# Mutating a nanobody against a histidine triad protein

The target is a histidine triad (HIT) protein from Thermoprotei.

Target sequence: MEDCVFCRIVRGQLDAHFVYVGGRVVVFLDKYPVTRGHALVVPKDHYRDVFDAPGDVLSEMVFVAKVVALAQREALGARGVRLVMNSGREAGQEIFHAHMHVIPYGTERMDRRPLTRAEGEAVAEALRKALERLLGASR

Starting nanobody, numbered sequentially: QWQLVESGGGLVQAGGSLRLSCTASGFIPNLLSMGWYRQTAGNEREWVAFIWSDGSTYYADSVKGRFTISRDNAKNTVYLQMNSLKPEDTAVYYCAARASLRARLSWGQGTPVTVSS

Computed backbone of the complex, before any changes:
């Protein structure tokens, strides 16, 4: 909670490249992206993993992940998108705050190198613009 | 341009209450988020409370149950109701706000609060 890095991001204690703020979830860029546009869908409230998170939160996470994936195709030229939620250390979870990776493929490979501030600002702006259009059109 | 202006700080006895206000003045969009931070001499600025534009709220453990953050979107004002104040709550309290996903946090000038034992 107080020492959770994702909780700190949600509460404005740490900066992140935000692309979306919803009712139950936020979206920001992964600091160590696999590919250009790699984003995280994260609940505002602290839940440990898929076993802990309520069904309505998980449903919103998946819906928002779909819209982020559409934005990655439109704005970044992604040809495929991988949705991954690791639950438990043995399954590769490293941050024990539930989160879904939305990883675009067909964009520049980043191989988990640190995202620079300039790269993050450019990608986040592209995704924000696409998300604004997609959410207005999906009404 | 817009600025954040805090008010309501002062001297209060332990166990007492105080209400801080912070208003965004000037040309003002609906603010995405607002929060309160505090700083004691020689220490880093510490988060106290946070509120999104949809009204969802978050509190530091040290103030949970004693402090309440709220906002009046029509006035672009955030409030911090501080109850059951303790001497360790003595600090300069800063308001912060984010205007949009694109903006960085903007900060007020701070308002001092002293809680006497």
């Amino acid at each position: 909670m107080e020492d959770c890095v994702f909780c700190r991001i949600v509460r404005g204690q740490l900066d992140a490249h935000f692309v979306y703020v919803g009712g139950r979830v936020v979206v920001f860029l992964d600091k160590y992206p696999v590919t250009r546009g790699h984003a995280l869908v994260v609940p505002k409230d602290h839940y440990r993993d898929v076993f802990d998170a309520p069904g309505d939160v998980l449903s919103e996470m998946v819906f928002v992940a779909k819209v982020v994936a559409l934005a990655q195709r439109e704005a970044l030229g992604a040809r495929g998108v991988r949705l991954v939620m690791n639950s438990g250390r043995e399954a590769g979870q490293e941050i024990f705050h539930a989160h879904m990776h939305v990883i675009p493929y067909g964009t520049e490979r980043m191989d988990r190198r640190p995202l620079t501030r300039a790269e993050g600002e450019a990608v986040a702006e592209a995704l924000r613009k696409a998300l604004e259009r997609l959410l207005g059109a999906s009404r | 341009q817009w600025q954040l202006v805090e008010s309501g700080g002062g001297l209060v006895q332990a166990g007492g209450s105080l209400r801080l206000s912070c208003t965004a003045s000037g040309f003002i969009p609906n603010l995405l988020s607002m929060g309160w931070y505090r700083q004691t001499a020689g220490n880093e600025r510490e988060w106290v409370a946070f509120i999104w534009s949809d009204g969802s709220t978050y509190y530091a453990d040290s103030v949970k149950g004693r402090f309440t953050i709220s906002r009046d979107n029509a006035k672009n004002t955030v409030y911090l109701q501080m109850n059951s104040l303790k001497p360790e709550d003595t600090a300069v309290y800063y308001c912060a706000a984010r205007a949009s996903l694109r903006a960085r946090l903007s900060w007020g000038q701070g308002t001092p609060v002293t809680v006497s034992s």

Every target–binder structure here is modelled, and every binding outcome is a prediction, not a measurement.

## 1. F50Y/S56T/Y58R/R98H

Q: The binder's Phe50 and Tyr58 rest against target Arg11. Tyr58 also meets target Lys44, which Ser56 grazes, and Arg98 forms a salt bridge with target Asp15. What does changing all four do?

A: Predicted affinity falls, so the starting design remains the incumbent. The model cannot place this mutant reliably. Histidine, shorter and mostly neutral, may forfeit the salt bridge.

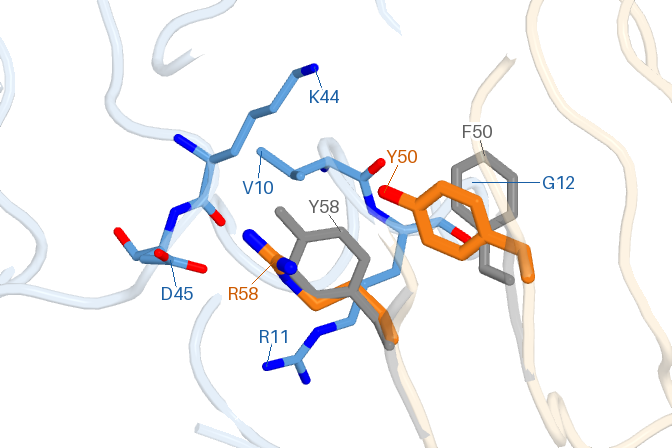
F50Y and Y58R, with old side chains in gray, new ones in orange, and target residues including Arg11 and Lys44 in blue. These views use one predicted model apiece and draw its polar contacts as dashes; only those that persist from model to model count as bonds in the text.

## 2. L32W/S56G/A103S

Q: Binder Leu32 touches target Val21, Ser56 brushes target Lys44, and Ala103 has no lasting partner. How does this mutant fare?

A: It is predicted to boost binding and becomes the incumbent. Trp32 spans target Tyr20 and Val21, while Gly56 makes no steady contact. Ser103 nestles against and hydrogen-bonds to target His17, and pairs backbones with target Phe18.

The binder shifts, gaining hydrogen bonds to target Arg11 and Arg128 but losing one to target Glu2, along with its Asp54 salt bridge to target Lys44. A broader ring and an added hydroxyl plausibly outweigh those losses, though neither is tested alone.

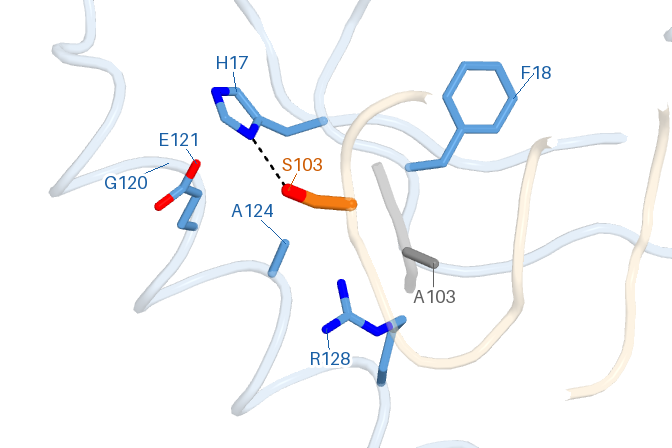
A103S beside target His17 and Phe18.

## 3. P29F/D54G/A99G

Q: The incumbent's Pro29, Asp54 and Ala99 make no steady target contact. Does replacing them matter?

A: The mutations are expected to hurt badly. The new residues also lack partners, while binder Trp32 and Trp52 add contacts with target Val19 and Val26, respectively. The contacts do not explain the decline.

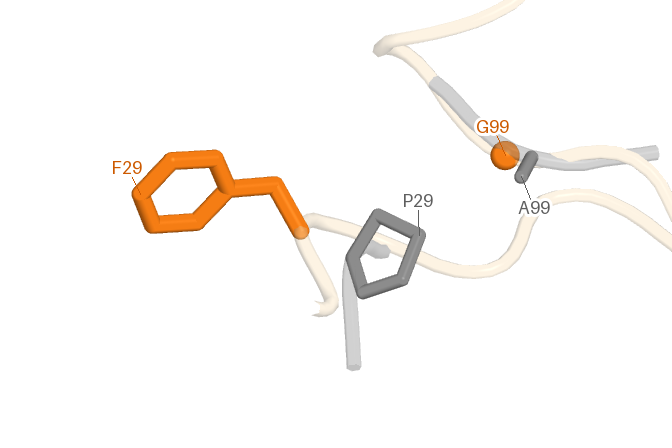
P29F and A99G, with no target residue close enough to draw.

## 4. W32S/R98W/S103L/L105R

Q: Binder Trp32 covers target Tyr20 and Val21, while Arg98, Ser103 and Leu105 grip the target's Asp15–Phe18 stretch. What happens when all four change?

A: Predicted affinity falls steeply, and no dependable binding position emerges. Shrinking residue 32 probably sacrifices hydrophobic packing, and the mutations at 98 and 103 remove a charge and a hydroxyl that had partners.

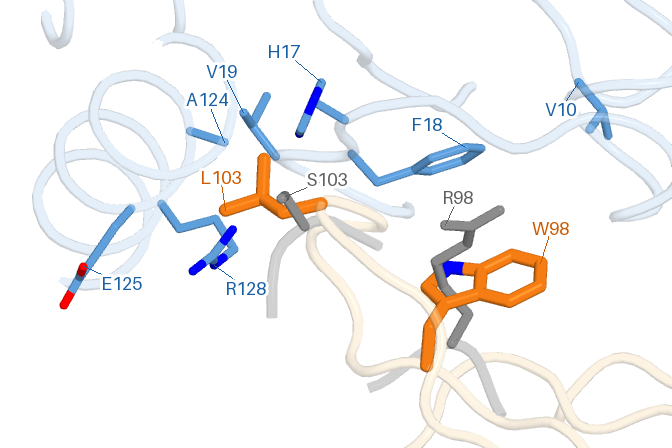
S103L and R98W near target His17, Phe18 and Val19.

## 5. W32L/W52Y/Y58F/S103G

Q: Binder Trp32 and Trp52 share target Val21, Tyr58 leans on target Arg11, and Ser103 bonds to target His17. What if each gets smaller?

A: The mutant is far less likely to bind, by the model, and its placement is uncertain. Undoing the contacts gained at 32 and 103 could be responsible, but no mutation is isolated.

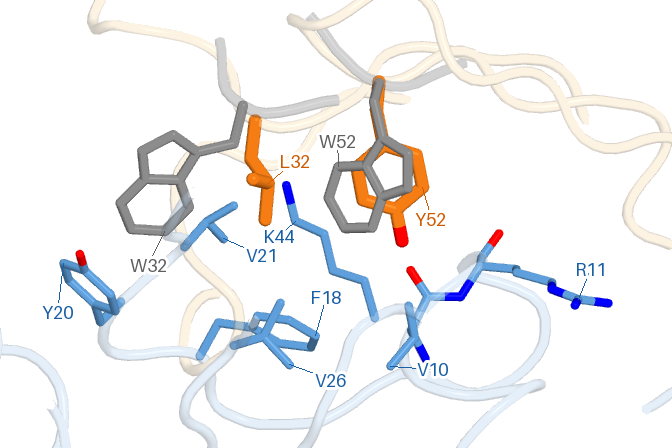
W52Y and W32L with target Val10, Tyr20 and Val21.

## 6. N30S/W32F/S103A/L105R

Q: Binder Asn30 has no steady partner, while Trp32 meets target Tyr20 and Val21, Ser103 holds target His17 and Phe18, and Leu105 touches target Asp15. How do these substitutions compare?

A: They are predicted to diminish binding greatly, leaving no trustworthy contacts to inspect. Alanine lacks serine's hydroxyl and phenylalanine offers less surface than tryptophan, and either could contribute.

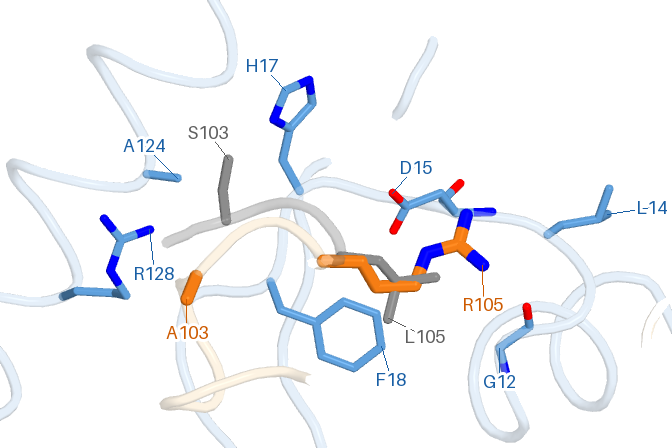
S103A and L105R near target Asp15, His17 and Phe18.

## 7. P29F/N30S/W52Y

Q: Of binder Pro29, Asn30 and Trp52, only the last steadily touches the target, at Val10, Val21 and Lys44. What does mutating this trio do?

A: It is expected to hurt severely. The model settles on no clear complex, so an effect on the binder's CDR1 loop cannot be separated from one at position 52.

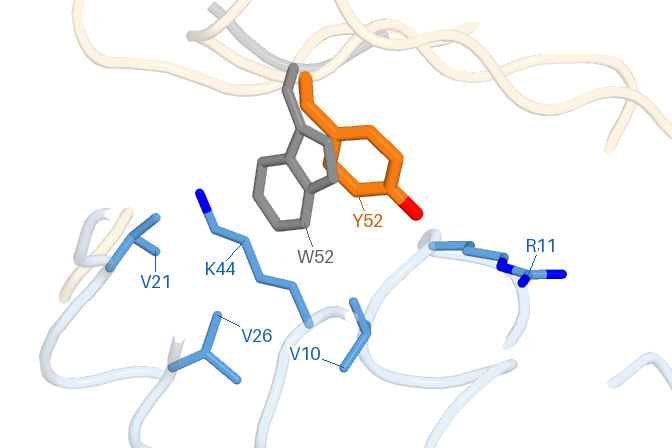
W52Y among target Val10, Val21 and Lys44.

## 8. Y58Q/L101Y/S103L/R104Y

Q: Binder Tyr58 contacts target Arg11, and Leu101's backbone bonds to target Arg128. Ser103 and Arg104 both touch target His17, with Arg104 also pairing with target Asp15. What follows from replacing them?

A: Predicted affinity falls sharply, with no convincing docked arrangement. Leu103 cannot form a side-chain hydrogen bond and Tyr104 cannot form a salt bridge, which may loosen the binder's CDR3 loop from the target.

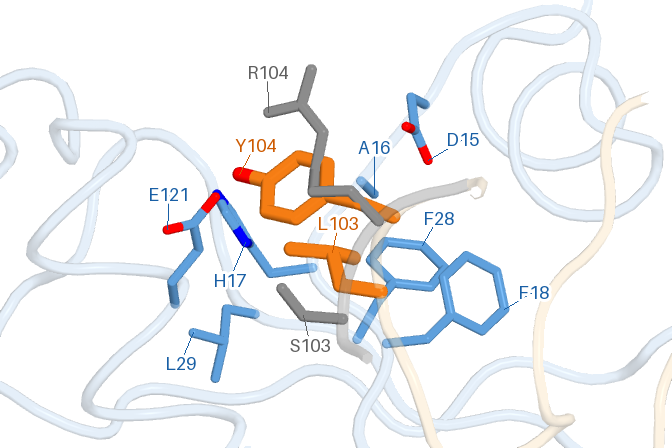
S103L and R104Y alongside target Asp15, His17 and Phe18.

## 9. W52Y/Y58F/R104G

Q: Binder Trp52 sits against target Val10, Val21 and Lys44, Tyr58 against target Arg11, and Arg104 against target Asp15 and His17. What comes of two aromatic swaps and a glycine?

A: By the model, binding becomes much less likely, and the new contacts are unresolved. Losing Arg104's salt bridge is a plausible cause, shared with mutant 8.

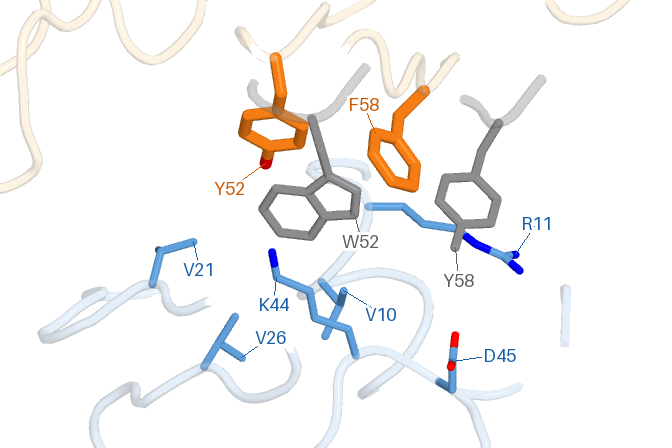
W52Y and Y58F near target Val10, Arg11 and Lys44.

## 10. P29F/W52Y/D54G/L101G

Q: Binder Pro29 and Asp54 lack steady partners, Trp52 touches target Val10, Val21 and Lys44, and Leu101 reaches target Arg128 through its backbone. How does this combination fare?

A: Predicted affinity rises substantially, making this the incumbent. Tyr52 keeps those contacts and adds a hydrogen bond to target Val10's backbone. Gly101 retains the backbone bond, while Phe29 and Gly54 stay unpartnered. Elsewhere, Trp32 reaches target Arg128, Phe50 meets target Gly12, and Ser100 hydrogen-bonds to target Glu132.

Tyrosine's hydroxyl may suit the target's exposed backbone, and glycine may let CDR3 settle. Yet P29F, W52Y and D54G all appeared in losing mutants, so context seems to matter, and L101G is never tested alone.

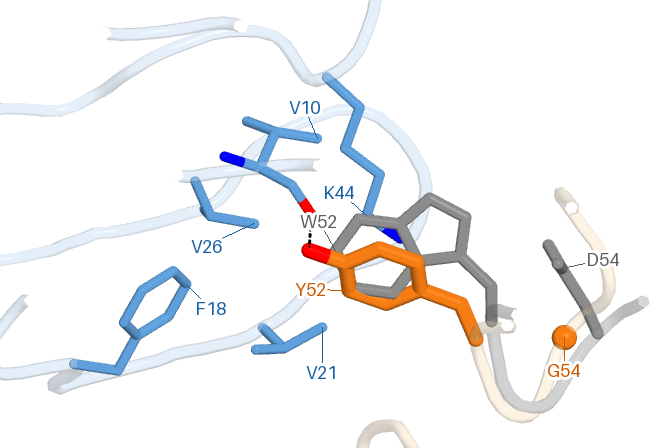
W52Y and D54G with target Val10, Val21 and Lys44.

## 11. W32L/Y52W/G101L/S103A

Q: Binder Trp32 now covers the target's Val19–Val21 strand and Arg128. Tyr52, Gly101 and Ser103 hydrogen-bond to target Val10, Arg128 and His17, respectively. What if all four revert to their starting residues?

A: Reverting is predicted to diminish binding heavily. No reliable complex appears, perhaps because a broad ring and two hydroxyls vanish together.

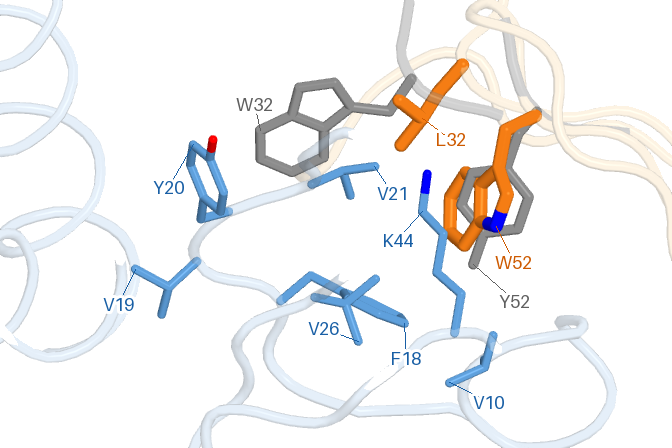
Y52W and W32L beside target Val10, Tyr20 and Val21.

## 12. W32Y/R98Y/G101E/L105K

Q: Binder Trp32 lies on that target strand, Gly101 bonds to target Arg128, and Arg98 and Leu105 engage target Asp15. What do new rings and rearranged charges bring?

A: They are expected to hurt greatly, and the model finds no secure fit. Glu101 and Lys105 look complementary to nearby target charges, but any benefit may be outweighed by losing Arg98's salt bridge or Trp32's breadth.

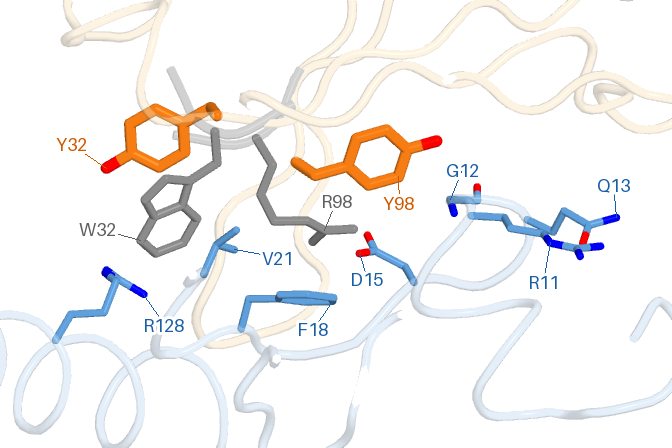
W32Y and R98Y near target Asp15, Phe18 and Val21.

## 13. F50W/R98K/S103K

Q: Binder Phe50 touches target Arg11 and Gly12, Arg98 engages target Asp15, Ala16 and Phe18, and Ser103 holds target His17 and Phe18. How do a tryptophan and two lysines perform?

A: This mutant is much less likely to bind, by the model, and has no well-defined position. Lysine preserves the charge at 98 but may not reproduce arginine's hydrogen bonding, while the other mutations could crowd the interface.

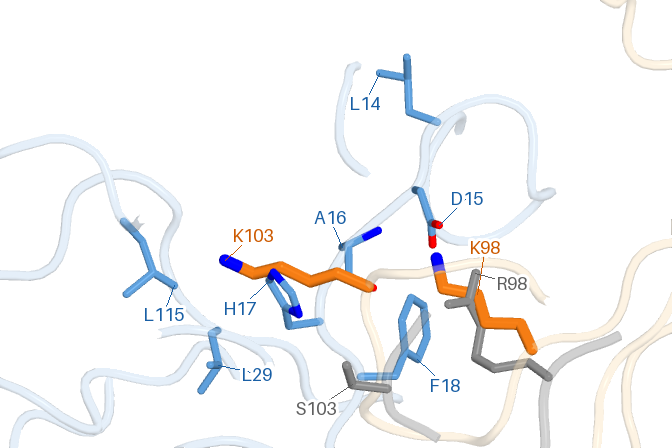
S103K and R98K with target Asp15, Ala16, His17 and Phe18.

## 14. F50R/S100Y/L105F

Q: Binder Phe50 rests on target Arg11 and Gly12, Ser100 bonds to target Arg128 and Glu132, and Leu105 meets target Asp15. What does swapping them do?

A: Predicted affinity falls a long way, without a credible complex to examine. Arg50 might repel target Arg11, and tyrosine may not fit where serine did.

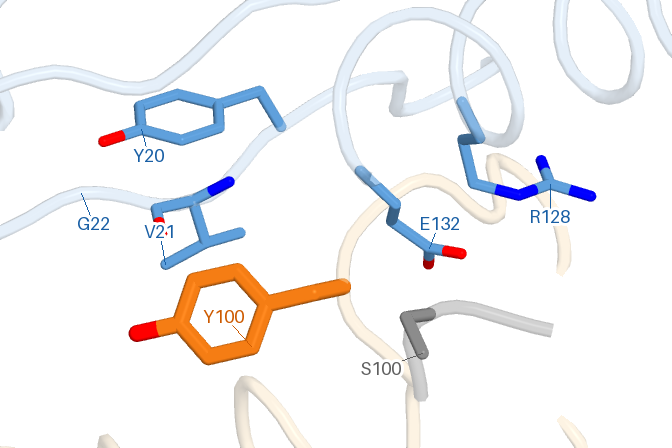
S100Y near target Tyr20, Arg128 and Glu132.

## 15. W32L/Y58F/S100P

Q: Binder Trp32 covers the target strand, Tyr58 contacts target Arg11, and Ser100 links target Arg128 and Glu132. What is the effect of these more nonpolar replacements?

A: They are predicted to diminish binding markedly, so the incumbent stays. The mutant's contacts are uncertain, but proline removes a hydroxyl and restricts the backbone, and leucine probably covers less of the strand.

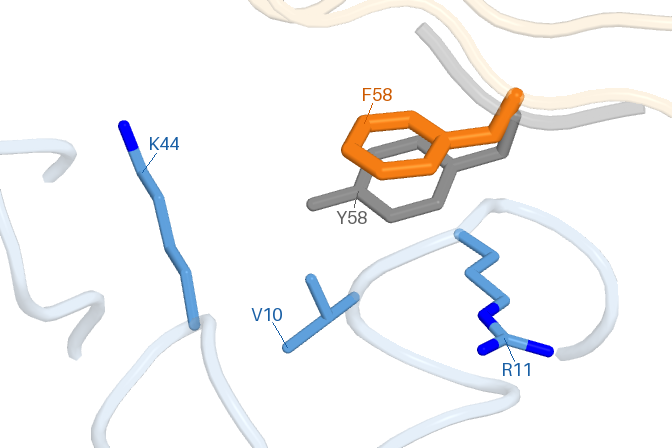
Y58F beside target Val10, Arg11 and Lys44.

## What this target wants

Mutant 10 is the overall best, carrying P29F/L32W/W52Y/D54G/S56G/L101G/A103S. Its predicted binding is far better than the starting design's, although the modelled interface is only moderately certain.

Final sequence: QWQLVESGGGLVQAGGSLRLSCTASGFIFNLWSMGWYRQTAGNEREWVAFIYSGGGTYYADSVKGRFTISRDNAKNTVYLQMNSLKPEDTAVYYCAARASGRSRLSWGQGTPVTVSS

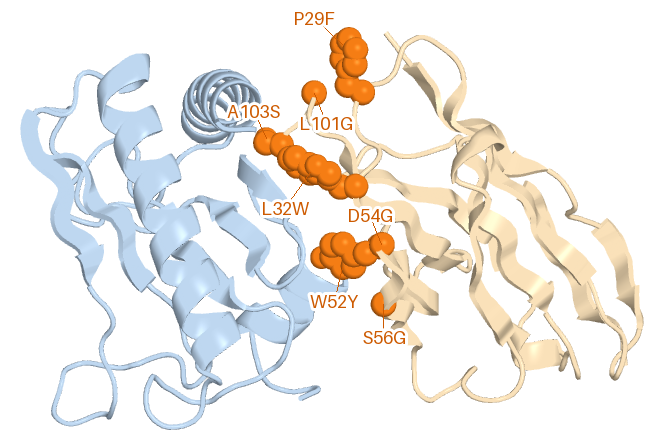
The whole final complex, with the target pale blue, the binder pale orange, and side chains that differ from the start as orange spheres.

The predictions favor aromatic side chains across one part of the binder: Trp32 over target Val19–Val21, Tyr52 packing and hydrogen-bonding at target Val10, and Tyr37, Trp47, Phe50 and Tyr58 around target Arg11–Gln13.

In CDR3, they favor Arg98 and Arg104 paired with target Asp15, with Leu105 alongside. Small residues complete the fit: Ser103 at target His17 and Phe18, and Ser100 and Gly101 against the target helix bearing Arg128 and Glu132.

They disfavor combinations that shrink binder Trp32, replace either arginine or Leu105, or exchange those serines for bulky or nonpolar residues. Because the mutations always came in groups, these preferences apply most safely as a set.